Interviewer: What is the target?

Designer: An anti-sigma factor antagonist from a Chloroflexota bacterium, possibly just one domain of it. The site is mostly helical, with a hydrophobic patch bordered by polar and positively charged side chains.

Interviewer: Here is the target sequence: MSHSAFSDPHRIQYFEVIGRVDGTNTVSLFETLDKAIANGFTQLILDLNGVVYINSAGLRELVMIFKRVQQKGGMLHIANPSDYVKTVLELVGLDTLFEIHTNFSLDLLNLSRDNGSILHPQICYLS

And the starting 94-residue minibinder: SKKREKYLEFIIELRMLILDLLESAFDEDDMVEKLLDQFDDMDEDDAEELVDFIIKAKKDSDDDDSELAALKKVIKKFEKIVSDKIEKYLEEED

Here is the predicted structure of the unmutated complex.
Amino acid sequence: MSHSAFSDPHRIQYFEVIGRVDGTNTVSLFETLDKAIANGFTQLILDLNGVVYINSAGLRELVMIFKRVQQKGGMLHIANPSDYVKTVLELVGLDTLFEIHTNFSLDLLNLSRDNGSILHPQICYLS
Amino acid sequence: SKKREKYLEFIIELRMLILDLLESAFDEDDMVEKLLDQFDDMDEDDAEELVDFIIKAKKDSDDDDSELAALKKVIKKFEKIVSDKIEKYLEEED
Repeated sequence: MSHSAFSDPHRIQYFEVIGRVDGTNTVSLFETLDKAIANGFTQLILDLNGVVYINSAGLRELVMIFKRVQQKGGMLHIANPSDYVKTVLELVGLDTLFEIHTNFSLDLLNLSRDNGSILHPQICYLS
Repeated sequence: SKKREKYLEFIIELRMLILDLLESAFDEDDMVEKLLDQFDDMDEDDAEELVDFIIKAKKDSDDDDSELAALKKVIKKFEKIVSDKIEKYLEEED
């Protein structure tokens, strides 16, 4: 996870996603991440360690998020996808757009947990 | 380059449509219509051939491993059908 994109923690927003990314969620993943983009976060880390399923509607949400953050010169990072989710991303070709990170942990960003005003992990419970 | 970006975007949209059709409850006629609506250069015989392949792949998919294998096979089939049209489209843009 040593990446120059993570050199400015004021621009990083981390999200842990739990559940299914399938477009039926009560909490819109796009709206949540779009708010972060509007607040100036240009490096979005979407940790999929808790995601067991993704479908075409969920993939479209990720594409919309990517396009929005790319307009701000940033990047969408997908962390810890399961083998299933990673295979789906690769088969569709979204691995050419997103940065995919395995074995990601917040400790790898060398960020203080007590300095949470810069980075506050958010948990998105889907479905 | 702009050509490579358009090609990549087209391939991603194509593959996402394939996934959408595999997941859908659309009947055969609806699937053909969606393909023809999205790909102006695809003729009806090509769309029907791909839809027949999608329906067979859906029927043969009983578990997670076979579902991923089906997706991969349908993507390969679809890209074979449209490969010449993709290249022609990119040439006409310039």

How do they meet?

Designer: Binder helix 1 runs from target Lys67, across the patch around Val92, to Ser56. Helix 4 lies against target Tyr84, Thr87 and Leu91. Every structure and effect on binding here is a computational prediction, not a measurement.

Interviewer: The first step is R15I/M16D. True or false: predicted binding changes very little.

Designer: False; it deteriorates sharply, with no reliable pose. In helix 1, Arg15 hydrogen-bonds to the backbone of target Leu91, which isoleucine's side chain cannot do. Met16 touches target Leu59, Arg60, Val63 and Val92, a largely greasy spot where aspartate probably fits poorly.

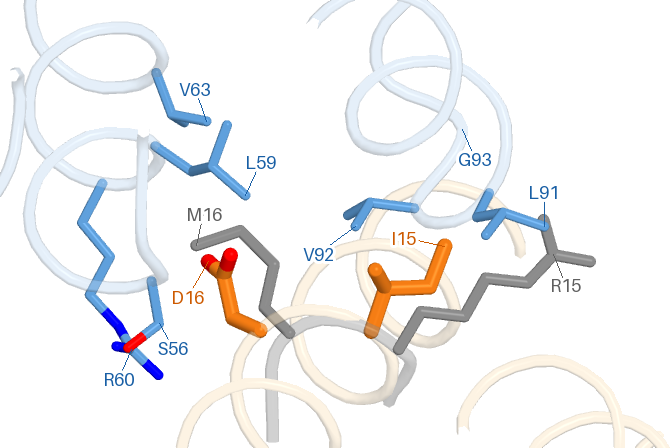
R15I/M16D overlaid on the parent pose near target Leu59, Leu91 and Val92, with old side chains gray, new ones orange and target residues blue. Here and below, any dashes link polar atoms that lie close in one sampled model; the text counts only contacts that most of the models share.

Interviewer: Does R15F/L68V compromise binding relative to the parent sequence?

Designer: Yes, severely in the prediction, and no dependable pose emerges. Phenylalanine cannot make Arg15's hydrogen bond, while valine shortens the helix 4 side chain facing target Tyr84 and Thr87. Their effects aren't separated here.

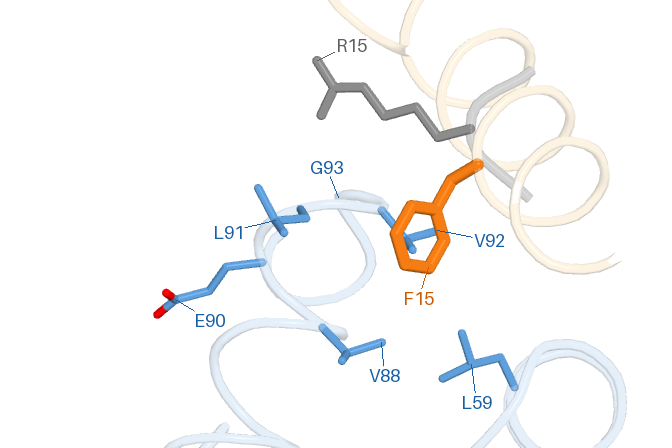
R15F overlaid on the parent pose near target Leu91 and Val92.

Interviewer: Tell me whether L8F/K72I gains or loses affinity.

Designer: It loses predicted affinity. Leu8 only grazes target Thr96, and Phe8 finds no steady partner. On helix 4, Ile72 meets target Leu91 just as lysine does. These contacts don't explain the drop.

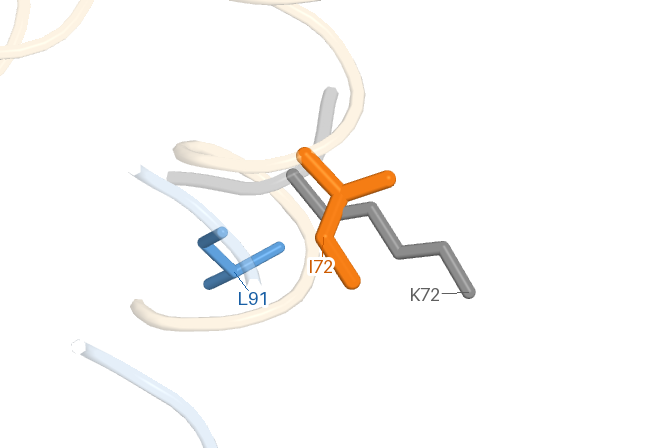
K72I beside target Leu91.

Interviewer: Would M16D/K72I bind better or worse than the parent sequence?

Designer: Far worse, as modelled, with no trustworthy pose. Both mutations have appeared in other losing pairs. I suspect Asp16 most, since burying a charge against target Leu59 and Val92 should be costly.

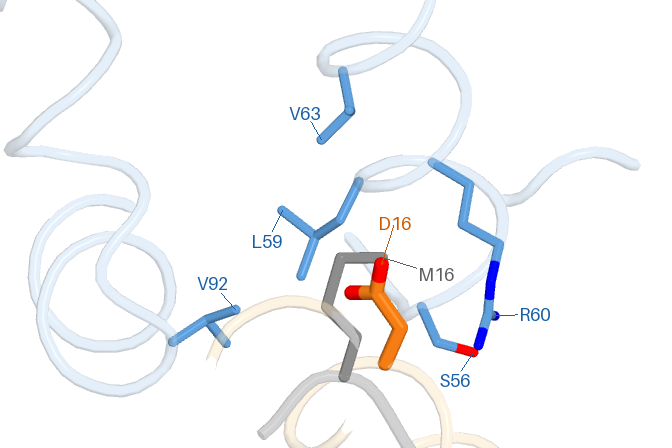
M16D overlaid on the parent pose near target Leu59, Val63 and Val92.

Interviewer: Were the binder to carry L19I/L71F, how would it fare?

Designer: Likely worse. Leu19 rests on target Ser56, whereas Ile19 only brushes it and nearby hydrophobic residues. Phe71 keeps leucine's contact with target Leu91. Binder Glu23 loses both hydrogen bonds to Ser56, so that end of helix 1 may sit less snugly.

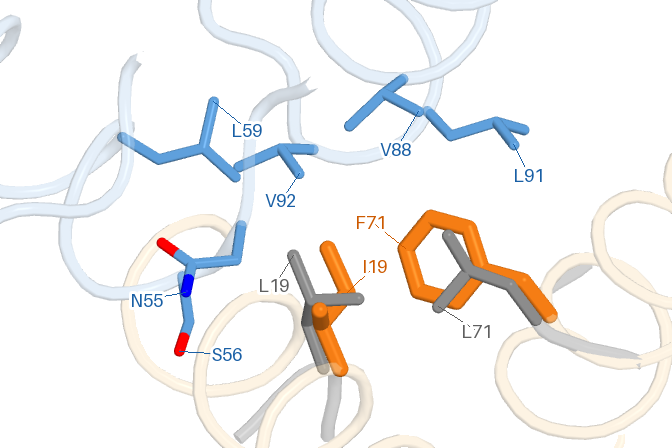
L19I/L71F near target Ser56, Val88 and Leu91.

Interviewer: Does E9L/R15Q bind less well than the parent sequence?

Designer: Yes, much less well by prediction. Leu9 trades Glu9's salt bridge with target Lys67 for contact with target Leu97. Gln15 still touches target Val92 but misses the backbone hydrogen bond, perhaps because it is shorter than arginine.

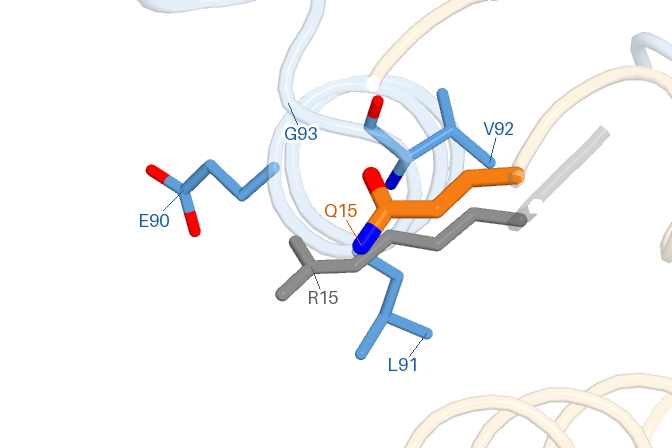
R15Q near target Leu91 and Val92.

Interviewer: True or false: I12V/I75V changes predicted binding very little.

Designer: False; it falls steeply. Val12 keeps target Gly93 and Leu94 but no longer reaches Leu97, and Val75 on helix 4 hardly meets target Leu91. Each mutation removes one carbon, apparently thinning the hydrophobic packing.

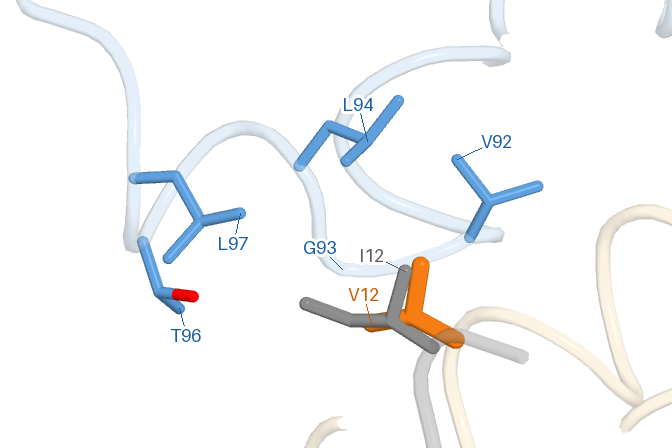
I12V near target Gly93, Leu94 and Leu97.

Interviewer: Does E23L/K72W compromise binding?

Designer: Yes, the computed loss is large. Glu23 touches target Asn55 and hydrogen-bonds to Ser56's backbone and side chain, while Leu23 merely skims target Tyr53. Trp72 stays on target Leu91, and binder Ile12 slips off Gly93. Losing the polar anchor is a plausible cause.

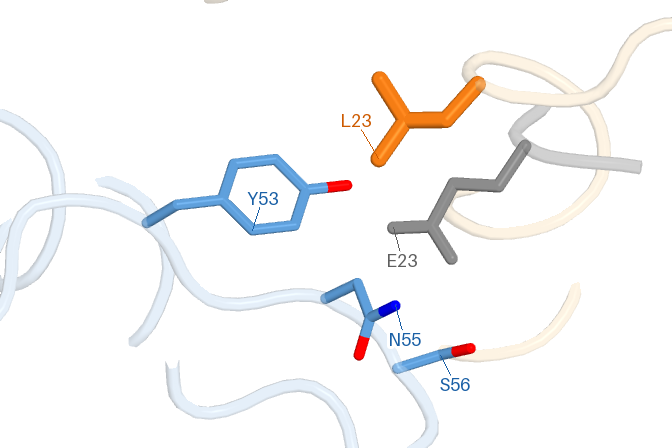
E23L near target Tyr53, Asn55 and Ser56.

Interviewer: Does R15I/D20W gain or lose affinity?

Designer: It loses a great deal in the prediction, and its placement is uncertain. Besides removing Arg15's hydrogen bond, it puts a bulky ring where Asp20 hydrogen-bonds to target Ser56 and pairs with target Arg60's charge.

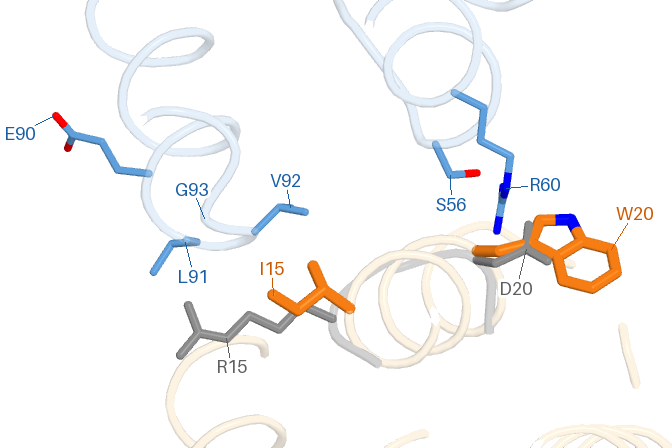
R15I/D20W overlaid on the parent pose near target Ser56, Arg60 and Leu91.

Interviewer: Would L19Y/L71V bind better or worse?

Designer: Much worse, computationally. Tyr19 leaves target Ser56 for Leu59 and Val88, and Val71 remains on target Leu91. The ring may crowd the interface, but the contacts alone don't account for the loss.

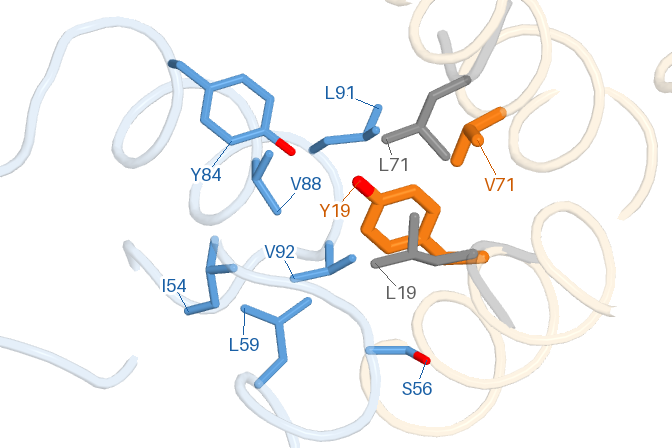
L19Y/L71V near target Leu59, Val88 and Leu91.

Interviewer: How would a binder carrying I12W/M16T fare?

Designer: Likely far worse than the parent sequence. Trp12 gives up target Gly93, keeps Leu94 and Leu97, and reaches Val63 and Lys67. Thr16 touches only target Ser56 and Arg60, abandoning methionine's hydrophobic partners. Threonine may be too small and polar there.

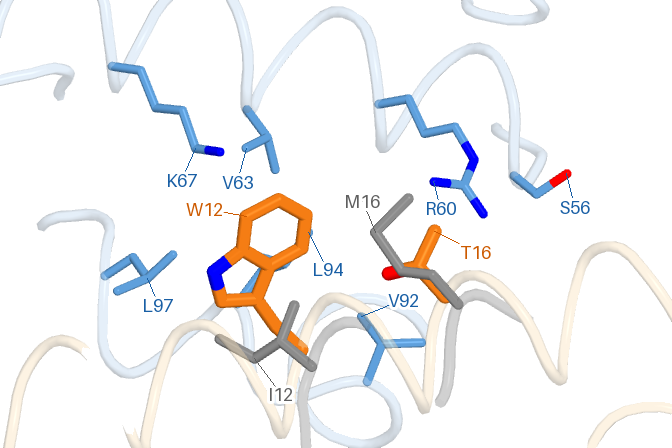
I12W/M16T near target Arg60, Val63 and Leu97.

Interviewer: Does M16I/L68V bind less well?

Designer: No, it is predicted to bind better and becomes the parent sequence. Ile16 keeps target Leu59, Arg60 and Val92, exchanging Val63 for Ser56. Val68 holds target Tyr84 but releases Thr87, and binder Asp20 now touches Ser56 without hydrogen-bonding. Isoleucine may offer a more compact hydrophobic fit, though neither mutation earns the credit alone.

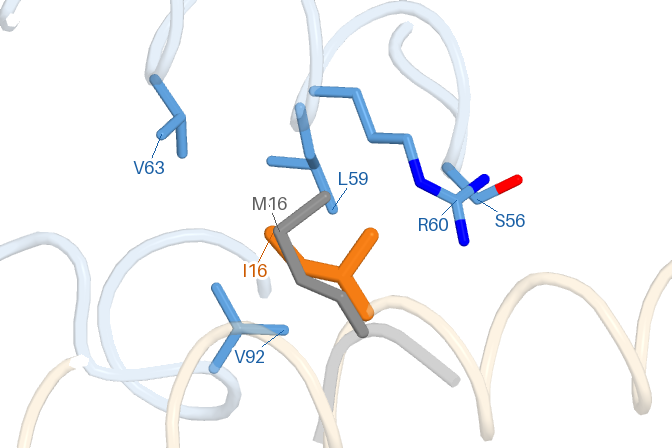
M16I near target Ser56, Leu59, Arg60 and Val92.

Interviewer: True or false: against this parent sequence, I12W/D20N changes predicted binding very little.

Designer: True, so it isn't adopted. Trp12 again spreads onto target Val63 and Lys67. Asn20 loses the salt bridge to target Arg60 but still touches it, and hydrogen-bonds to Ser56. Tryptophan looks tolerable here, which points toward Thr16 in the previous tryptophan pair.

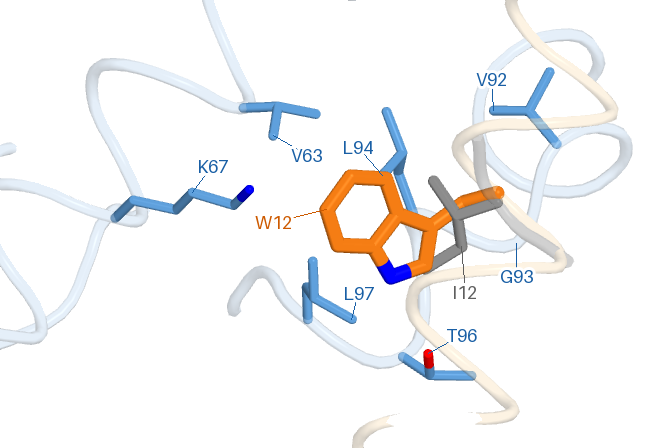
I12W near target Val63, Lys67 and Leu97.

Interviewer: Does R15P/L71I compromise binding?

Designer: Yes, heavily as modelled, leaving no credible pose. Proline removes Arg15's hydrogen bond and probably distorts helix 1. Ile71 is a milder change opposite target Leu91.

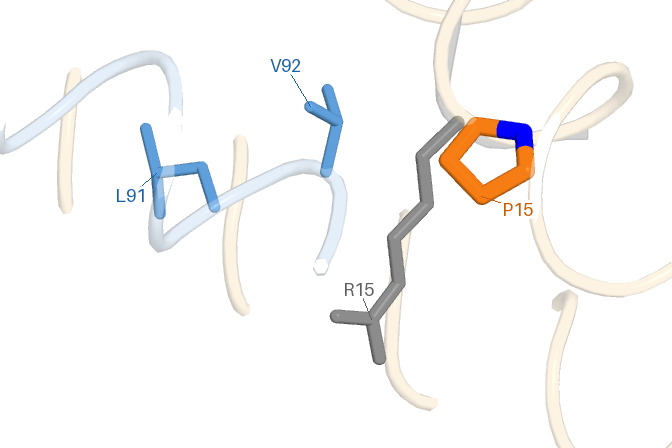
R15P overlaid on the parent pose near target Leu91 and Val92.

Interviewer: Does I16M/I75D gain or lose affinity?

Designer: It loses a lot of predicted affinity. Met16 recovers its original contacts, and Asp20 its hydrogen bond to target Ser56. Asp75, like Ile75 in this parent sequence, scarcely reaches target Leu91. A charge there may be unwelcome or unsettle helix 4, but undoing M16I could also contribute.

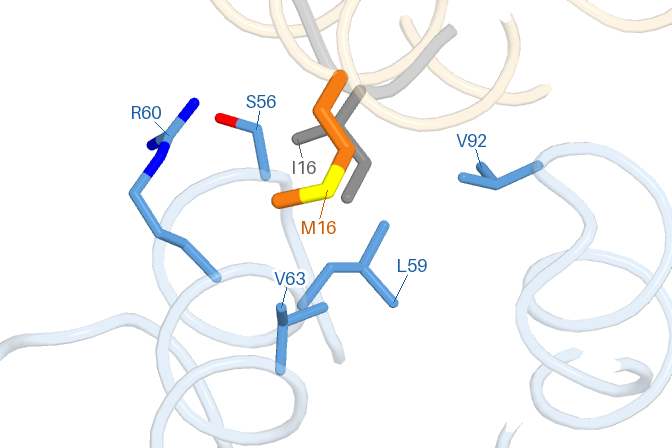
I16M near target Leu59, Val63 and Val92.

Interviewer: Would E9L/L71Q bind better or worse?

Designer: Better, by prediction, and it becomes the parent sequence. Glu9 has only a faint contact with target Lys67 by now, whereas Leu9 nestles against Phe66, Lys67 and Leu97. Gln71 loosens the contact with target Leu91. Binder Glu5 gains a hydrogen bond to target Gln70, Glu13 meets Val63, and Arg15's backbone partner shifts from Leu91 to Val92. Wider hydrophobic coverage may explain the gain. E9L also appeared in the losing pair with R15Q, which casts suspicion on Gln15.

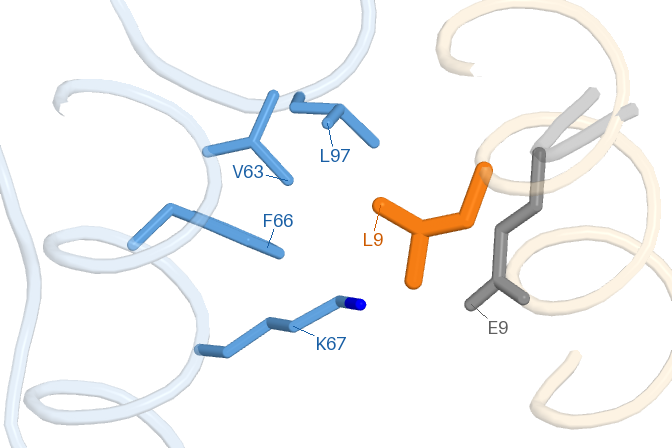
E9L near target Phe66, Lys67 and Leu97.

Interviewer: Were the binder to carry I12R/L19V, how would it fare?

Designer: Likely far worse. Arg12 retains isoleucine's partners and adds hydrogen bonds to target Thr96 and the Gly93 backbone. However, Val19 only grazes target Val92, which Leu19 now sits against, and the Glu5 and Arg15 hydrogen bonds vanish. The new bonds may not repay looser packing and a charge among leucines.

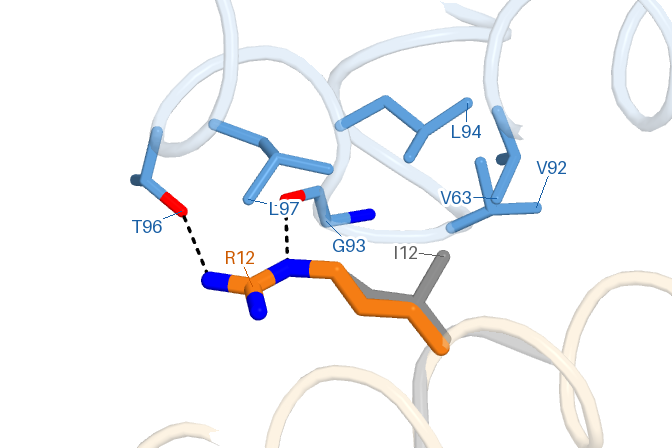
I12R near target Gly93, Leu94, Thr96 and Leu97.

Interviewer: Which design comes out best overall?

Designer: The one carrying E9L/M16I/L68V/L71Q, predicted to bind far better than the start, with a confidently modelled interface. Its sequence is: SKKREKYLLFIIELRILILDLLESAFDEDDMVEKLLDQFDDMDEDDAEELVDFIIKAKKDSDDDDSEVAAQKKVIKKFEKIVSDKIEKYLEEED

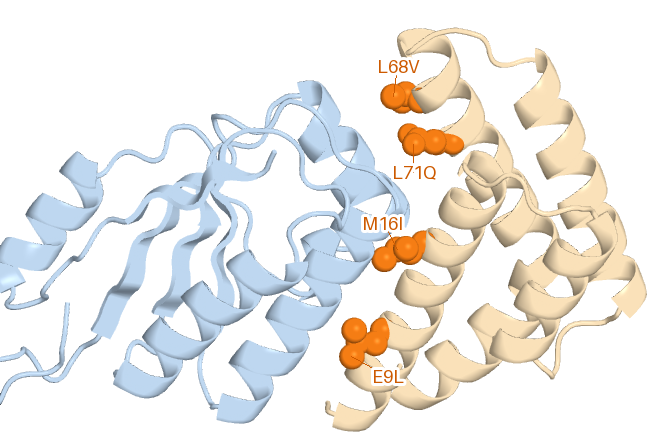
The final complex, with the target pale blue, the binder pale orange and side chains that differ from the start as orange spheres.

Interviewer: What does this target want from a binder?

Designer: The predictions favor a hydrophobic stripe along helix 1: Leu9 against target Phe66 and Leu97, Ile12 against Gly93, Leu94 and Leu97, Ile16 against Leu59 and Val92, and Leu19 against Val92. Polar anchors flank it: Arg15 to the target backbone, Glu23 to Ser56, Asp20 to Arg60, Glu13 to Lys67 and Glu5 to Gln70. On helix 4, they favor Val68 on target Tyr84, with Lys72 and Ile75 on Leu91. Glutamine appears acceptable at binder position 71, as do tryptophan at 12 and asparagine at 20 together.

They disfavor small polar or acidic residues at 16, valine or arginine at 12, and replacing Arg15, Leu19, Glu23, Lys72 or Ile75. Because every step pairs two mutations, these preferences for individual positions remain inferences.